Scientist: The target is a bacterial BadM/Rrf2 family transcriptional regulator: MRLSLFSDYSLRVLMFAALKGESFSLSEVAEAYAISRHHLVKVVNYLAKLGYLETRRGRGGGIALGMPAEDIRIGMVVRRTEDTPFIVECFDKQHNTCPINGSCRLKGALAQAVNAFYETLDCHTLRDLVAGSAGADMRVTLLSQ

The starting design is a 63-residue minibinder: SRAEIYRRFNRRFDELEQAYEEFRAAARRRYGGEEAQALIDEFDADLLADEMAAWNEFEREMQ

Co-folded model of the target and the binder:
């Protein structure tokens, strides 16, 4: 199982924002992760629409967190940034051609697994990810360059 | 066509990115480190807003 690049980049930008603690430029985060500015523009745009980030023009402008890091649940971020939540055809009721859909025990087991994945992620906030000695190490790596 | 929309967006975006690199280089040639960086950061914030606007227009046209 693999997260999309969009979700991966979204989580990275949010962690950078939480570690920075103040406004930053798109070029700062792009350089810190060695990701093209092109890919990050759409990520920042979408996260700003969701309220996870805010952006401002002019002096003192740039990107910052749009809400407290402790209010950002990781599972919710992934839900909102994943393009296709269906790991199998039968979760997509509009496009499901499986002839045993009504009685399939595999569908039930997969639904439980998907739910557990998101429930596990929702035990963590963005604040949790950047706290403690791990957060200190990430600050050195991403911000001291 | 969708191909034309995509090409127009990419051209617009490339022009914005090139303007940034030209401004950054010019600012570093003309000003001291802190002053140059402050101007670059301000331009970056404005550029981001323009890039987001271009992306939103692209999305509307592709619907």
């Amino acid at each position: 199982m693999r997260l999309s690049l969009f979700s991966d980049y979204s989580l990275r930008v949010l962690m950078f924002a939480a570690l920075k603690g103040e406004s930053f430029s798109l070029s700062e985060v792009a350089e810190a992760y060695a990701i093209s500015r092109h890919h990050l523009v759409k990520v920042v745009n979408y996260l700003a629409k969701l309220g996870y980030l805010e952006t401002r023009r002019g002096r003192g402008g740039g990107i910052a967190l749009g809400m407290p890091a402790e209010d950002i649940r990781i599972g919710m971020v992934v839900r909102r940034t994943e393009d296709t939540p269906f790991i199998v055809e039968c979760f997509d009721k509009q496009h499901n051609t499986c002839p045993i859909n009504g009685s399939c025990r595999l569908k039930g087991a997969l639904a439980q697994a998907v739910n557990a994945f998101y429930e596990t992620l929702d035990c963590h906030t963005l604040r949790d990810l950047v706290a403690g000695s791990a957060g200190a190490d990430m600050r050195v790596t991403l911000l001291s360059q | 066509s969708r191909a034309e929309i995509y090409r127009r967006f990419n051209r617009r975006f490339d022009e914005l990115e090139q303007a940034y690199e030209e401004f950054r280089a010019a600012a570093r040639r003309r000003y001291g480190g802190e002053e140059a960086q402050a101007l670059i950061d301000e331009f970056d914030a404005d550029l981001l807003a323009d890039e987001m606007a271009a992306w939103n227009e692209f999305e509307r046209e592709m619907q």

Where do they meet?

Colleague: The site includes target residues S25 to S27, a helical stretch from R37 to K49, the strand residues T55 and I63, and the loop between those two, rich in arginine and glycine. Binder helix 2 runs across it, with helix 1 alongside. All structures and outcomes here come from computation, and none is measured in an experiment.

Scientist: With the starting design as the reference, what does the binder change D44T do?

Colleague: It is strongly disfavored by the calculation. Binder D44, in helix 2, hydrogen-bonds to target S25 and S27 and forms a salt bridge with target R37. The variant cannot be placed reliably, so I can only infer that uncharged threonine is a poor substitute for that carboxylate.

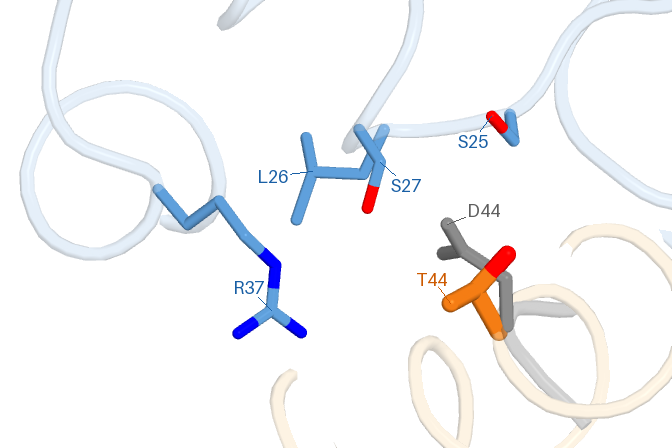
D44T beside target S25, L26, S27 and R37, with the old side chain gray, the new one orange and target residues blue. Only one of the repeated predictions is pictured each time, with dashes for its possible hydrogen bonds; the text follows the consensus of the predictions, so the two can differ.

Scientist: What about D46S+N56Y?

Colleague: The calculation disfavors this heavily too. In the reference, binder D46 hydrogen-bonds to the backbone of target G58, and binder N56 to target N45 and K49. Disrupting either could matter, but the variant has no trustworthy pose and the changes come together.

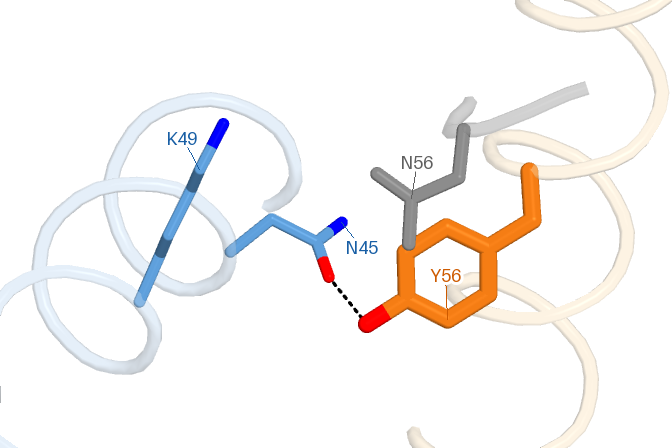
N56Y with target N45 and K49.

Scientist: How does A49Q fare?

Colleague: It is favored by the calculation and becomes the reference. Alanine in helix 2 simply rests against target R57. Glutamine keeps that contact and is long enough to hydrogen-bond to target T55, while binder M52 gains packing against target V44. The added polar reach probably helps.

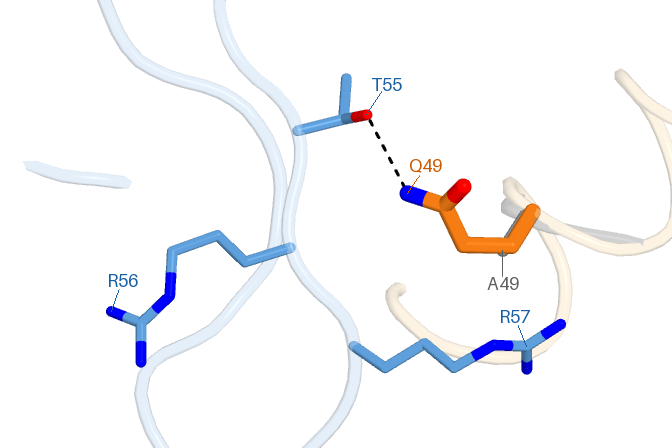
A49Q with target T55, R56 and R57.

Scientist: And D41L?

Colleague: The calculation is indifferent, so the reference stays. Binder D41 sits near target E28, another negative charge. Leucine removes that pairing but only grazes target S25 and E28, suggesting there is little to gain here.

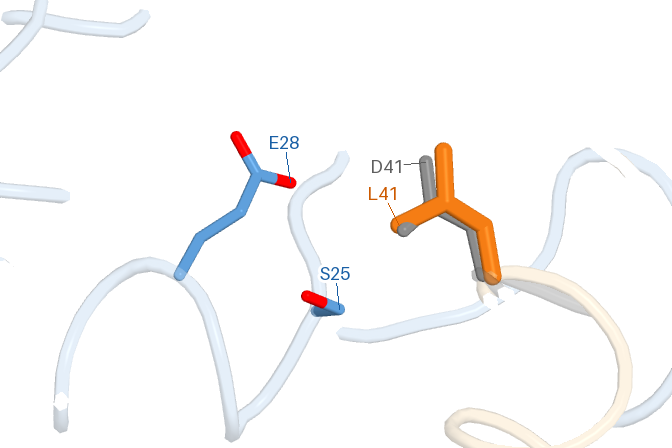
D41L with target S25 and E28.

Scientist: What happens with D44G?

Colleague: That change is disfavored. Glycine has no side chain to engage target S25, S27 or R37, and binder E51 also loses its packing on target V41. Both glycine and threonine fall short, which points to a need for aspartate's charged, hydrogen-bond-accepting group.

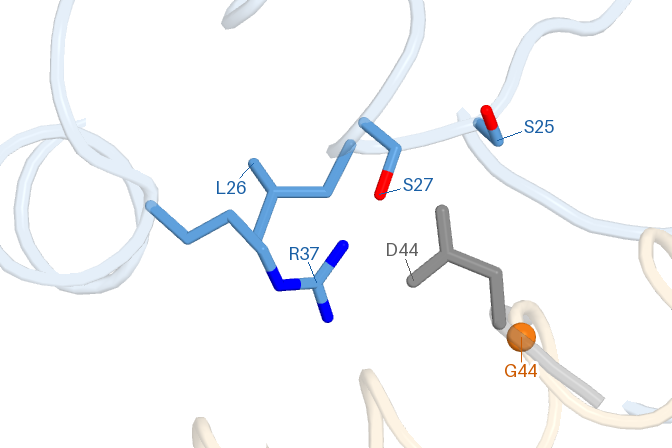
D44G with target S25, L26, S27 and R37.

Scientist: How about F13Y+L47S+N56G?

Colleague: The set is disfavored by a wide margin. In helix 1, tyrosine adds a hydrogen bond to the backbone of target H38 but lacks phenylalanine's contact with target V41. Binder position 47 only brushes target R37 either way. Glycine gives up the hydrogen bonds to target N45 and K49, and binder E17 loses its salt bridge to target R37. No single change can be blamed.

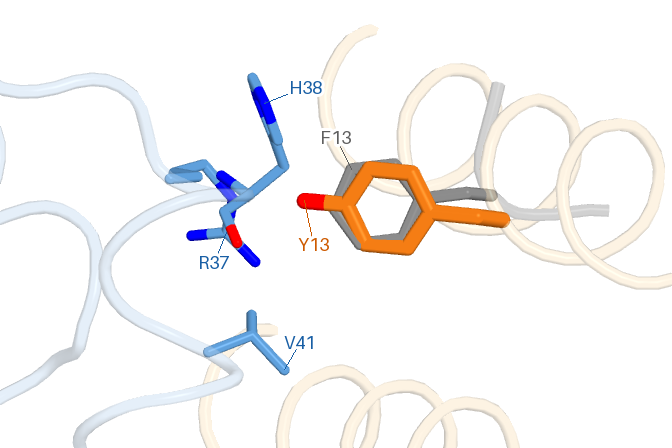
F13Y with target R37, H38 and V41.

Scientist: What comes of E42A+E51I?

Colleague: The calculation favors the pair, and both join A49Q in the reference. Alanine lies against target G58 and R59 as glutamate does. Isoleucine keeps the contact with target V41 but gives up the salt bridge to target R37. In helix 1, binder Y6 and F9 now meet target K42, and F9 also reaches target V41, though binder Y20 loses its hydrogen bond to target S27. The new packing may outweigh the polar losses, but neither change is isolated.

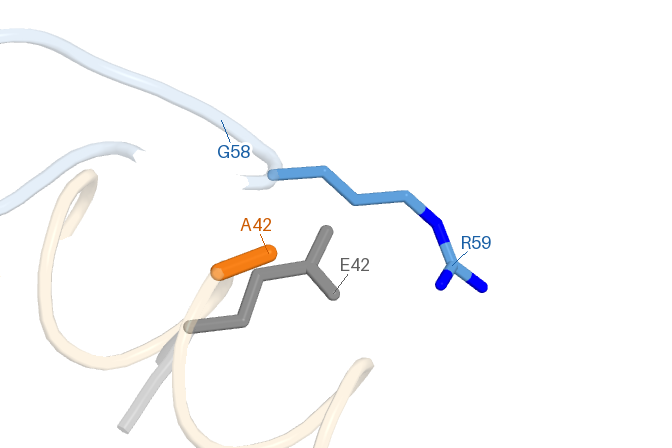
E42A with target G58 and R59.

Scientist: What does F13M do on that reference?

Colleague: It is sharply disfavored. The ring of binder F13 nestles against target L26, R37, H38 and V41, whereas methionine finds no lasting contact here. Binder Y6 and F9 lose their packing too, so in this background the ring seems to steady helix 1 on the target.

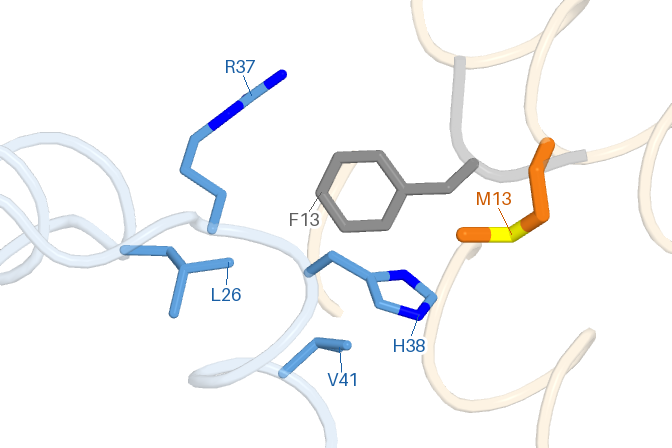
F13M with target L26, R37, H38 and V41.

Scientist: And L48I+N56D?

Colleague: Strongly disfavored by the calculation, with no dependable pose. Binder L48 ordinarily fits against target L26, T55 and I63, and isoleucine, branching closer to the backbone, may fit less well. Aspartate also alters the group facing target N45 and K49. This round cannot separate the effects.

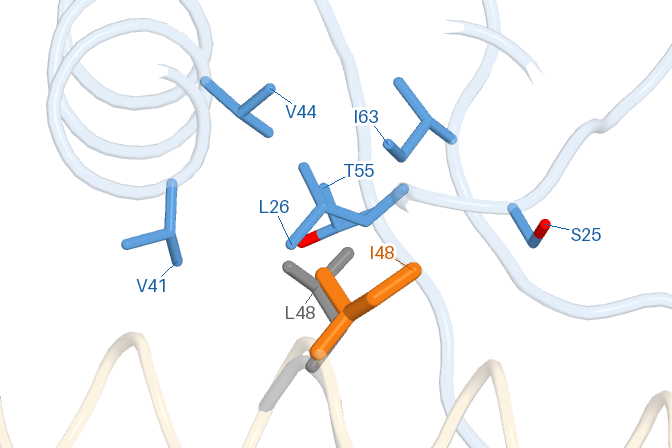
L48I, laid onto the earlier design's pose, with target S25, L26, V41, V44, T55 and I63.

Scientist: How does F13M+Y20L+W55V compare?

Colleague: The calculation disfavors it greatly. Methionine retains only target H38 from the ring's contacts. Leucine skims target S27 and R37, where binder Y20 has no stable contact in the reference. Valine touches target V41 instead of covering target K42 and N45 as tryptophan does. Binder Y6 and F9 again disengage, so lost aromatic packing is a plausible cause.

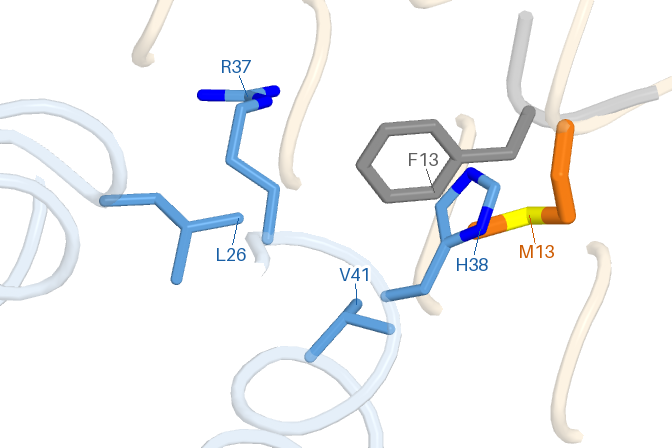
F13M with target L26, R37, H38 and V41.

Scientist: What about N10E+F13M+N56D?

Colleague: This is also heavily disfavored. Binder N10 lies against target H38, and glutamate loses that contact. Methionine hardly reaches target H38 and V41, and binder Y6 and F9 come away. Aspartate trades the hydrogen bonds to target N45 and K49 for a salt bridge with that lysine. The losses cluster in helix 1, which may be the trouble.

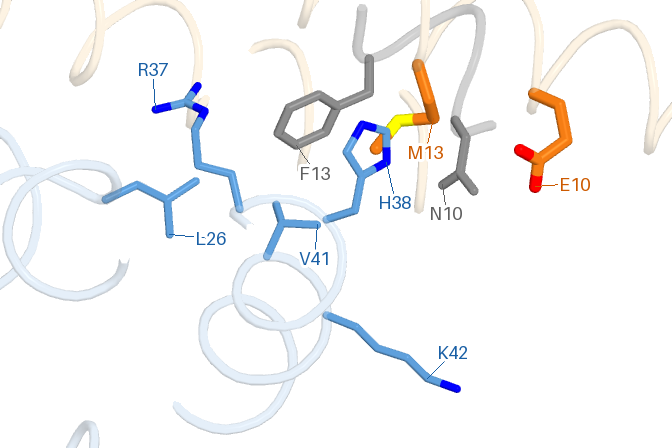
F13M and N10E with target L26, R37, H38, V41 and K42.

Scientist: What is the outcome for A38W?

Colleague: It is disfavored by the calculation. At this helix 2 position, tryptophan only grazes target R59, just as alanine does. Elsewhere, binder Y6 loses target K42 and binder F13 loses target L26. The local contacts do not explain why.

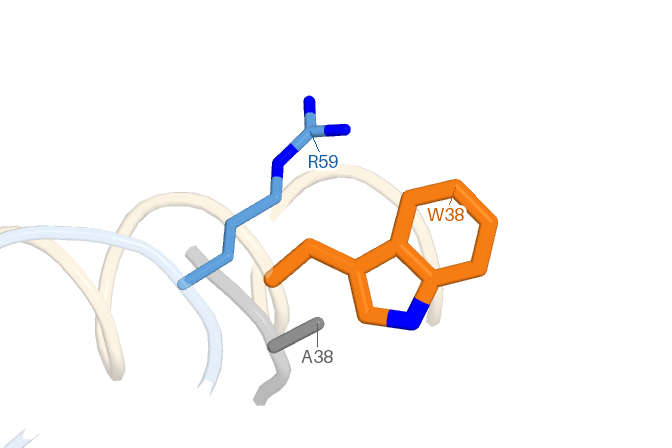
A38W with target R59.

Scientist: And E35I+A42Q+L48M?

Colleague: The calculation strongly disfavors the combination and cannot settle on a pose. In the reference, binder E35 has no persistent contact, binder A42 meets target G58 and R59, and binder L48 meets target L26, T55 and I63. Both variants that replace this leucine lose a reliable pose, hinting that its shape matters, though each carries other changes.

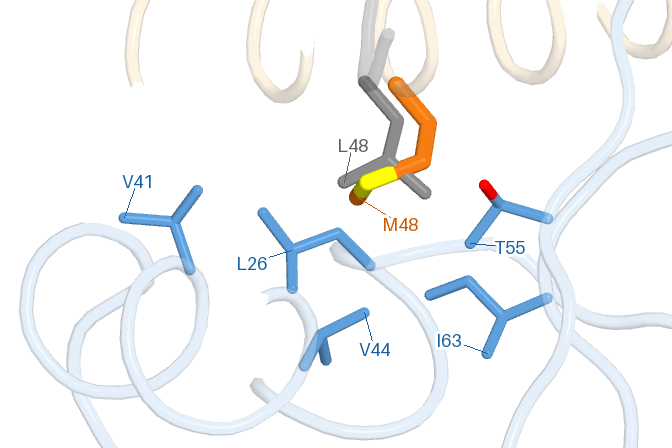
L48M with target L26, V41, V44, T55 and I63.

Scientist: How does F13M+Y20L+I51E fare?

Colleague: It is favored by the calculation and becomes the reference, keeping A49Q and E42A. The restored glutamate forms a salt bridge with target R37 and packs against target R37 and V41. Methionine now contacts target H38 and V41, while leucine lightly touches target S27 and R37. Binder D44 gains hydrogen bonds to the backbone of target L26 and S27, although binder Y6 and F9 lose their packing.

The earlier F13M variants all carry binder I51, so the polar network around target R37 may make the ring dispensable. That remains an inference: the closest of them, F13M+Y20L+W55V, also lacks the tryptophan.

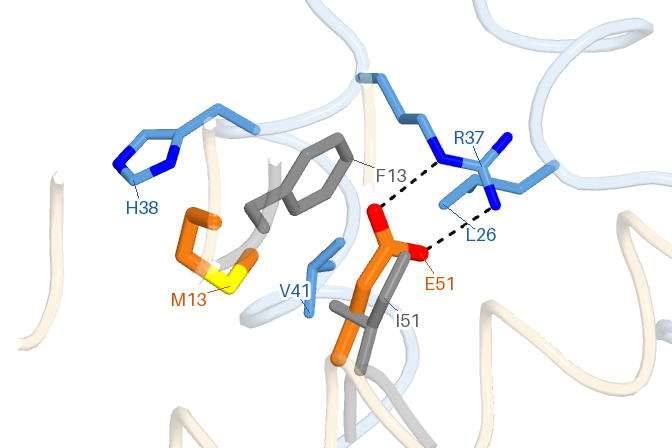
F13M and I51E with target L26, R37, H38 and V41.

Scientist: What does E51Q do?

Colleague: It is neither favored nor disfavored, and the reference keeps glutamate. Glutamine preserves the packing on target R37 and V41 and replaces the salt bridge with a hydrogen bond. A long polar side chain apparently serves here even without a charge.

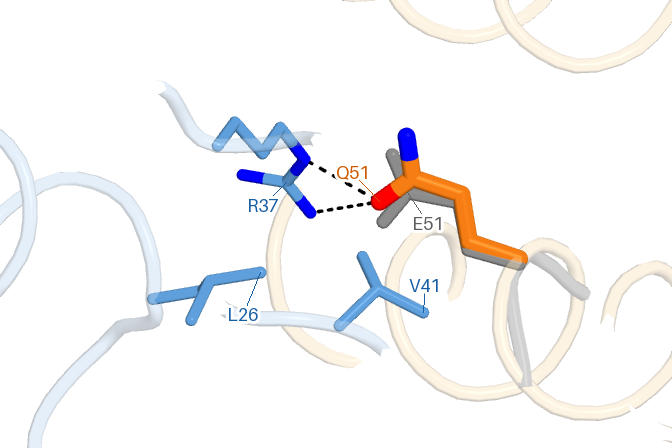
E51Q with target L26, R37 and V41.

Scientist: What about F9Y+L20R+M52F?

Colleague: The calculation disfavors it, despite some new contacts. Tyrosine reaches target H38, where binder F9 has no steady partner. Phenylalanine adds target V41 to methionine's contacts with target V44, N45 and T55. Arginine hydrogen-bonds to target S27 but brings a positive charge close to target R37. That repulsion could be responsible, as could the contacts lost by binder M13 and D44.

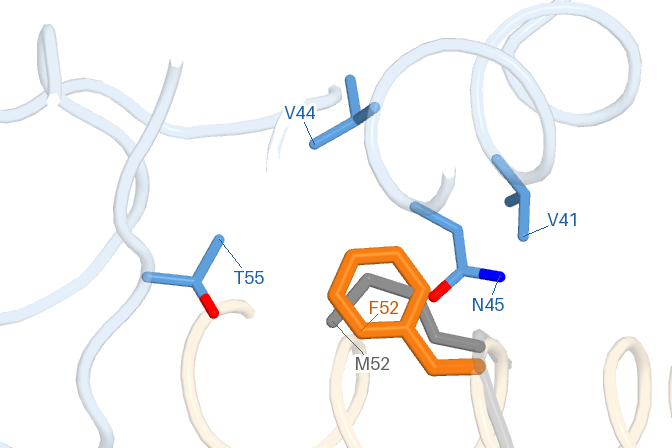
M52F with target V41, V44, N45 and T55.

Scientist: And N56D by itself?

Colleague: It comes out about level, so asparagine stays. Aspartate still hydrogen-bonds to target N45, and its link to target K49 becomes a salt bridge. This suggests that the accompanying changes hurt the earlier N56D variants, although their reference is different.

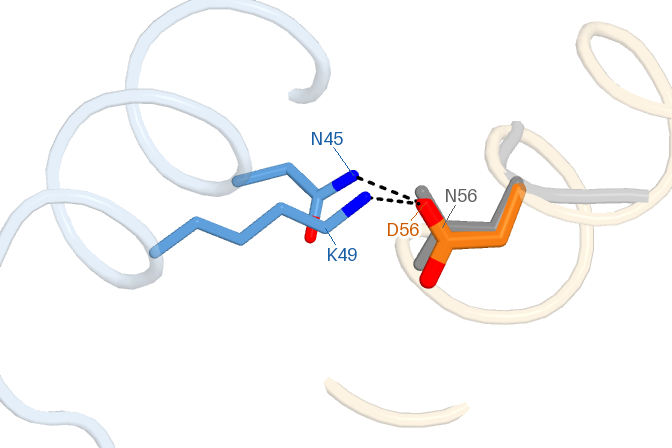
N56D with target N45 and K49.

Scientist: How does M13I+D46G+D50E turn out?

Colleague: That set is disfavored by the calculation. Isoleucine keeps target H38 but loses target V41. Glycine lacks the hydrogen bonds that binder D46 makes with target R57 and G58. Glutamate has the same charge as binder D50 yet does not keep its salt bridge to target R57, perhaps because of its extra length. Any of these losses could contribute.

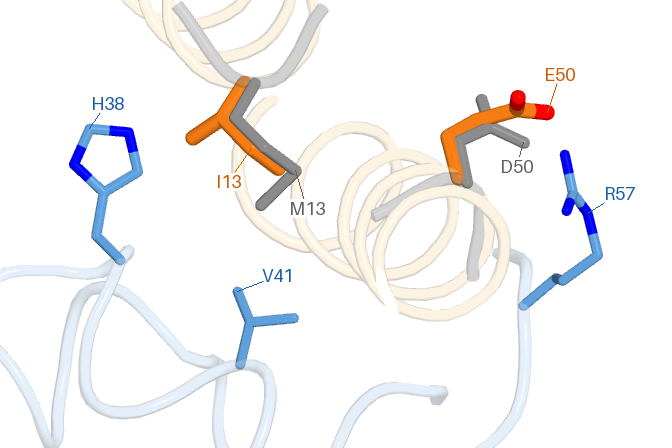
M13I and D50E with target H38, V41 and R57.

Scientist: What about L39A+A42S?

Colleague: The calculation shows no real preference, and the reference stands. Binder L39 scarcely reaches target R59, so alanine removes little. Serine stays against target R59 and hydrogen-bonds to its backbone but no longer packs on target G58, apparently an even trade.

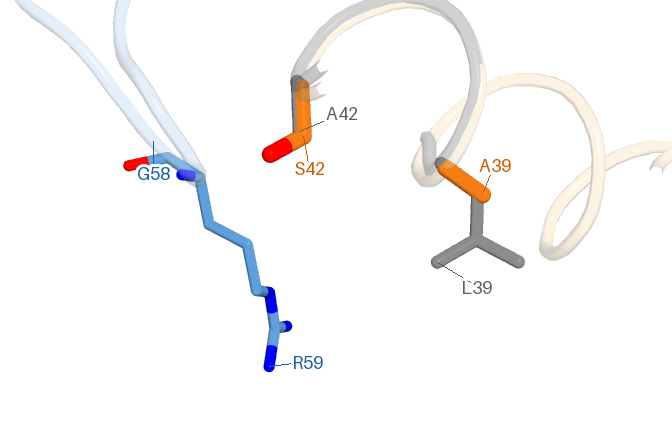
A42S and L39A with target G58 and R59.

Scientist: Which design ranks highest overall?

Colleague: The one carrying F13M+Y20L+E42A+A49Q. It is strongly favored over the start, and its interface is predicted with confidence: SRAEIYRRFNRRMDELEQALEEFRAAARRRYGGEEAQALIDAFDADLLQDEMAAWNEFEREMQ

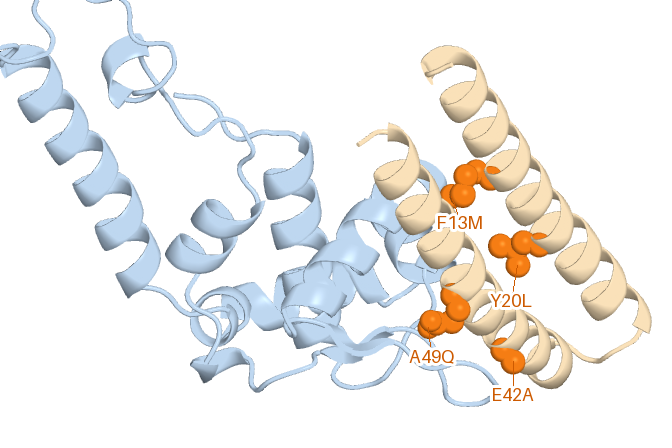
The whole final complex, with the target pale blue, the binder pale orange and side chains that differ from the start as orange spheres.

Scientist: So what does this target want from a binder?

Colleague: The predictions favor an interface carried mainly by helix 2. They prefer aspartate at binder position 44, facing target S25 to S27 and R37, with glutamate or glutamine at binder 51 beside the same arginine. Along the target's T55 to G61 stretch, they favor glutamine at binder 49, accept alanine or serine at binder 42, and retain binder A45, D46 and D50. Asparagine or aspartate at binder 56 suits target N45 and K49.

Binder L48, M52 and W55 supply nonpolar packing in the top design, though none is varied alone. Binder position 13 does best with a hydrophobic side chain that rests on both target H38 and V41, and whether methionine manages that depends on the rest of the design.

The predictions argue against threonine or glycine at binder 44 and tryptophan at binder 38. Less certainly, because those changes come in groups, they also argue against reshaping binder L48, putting glycine or tyrosine at binder 56, stripping the polar contacts to target R57 and G58, or placing a positive charge beside target R37.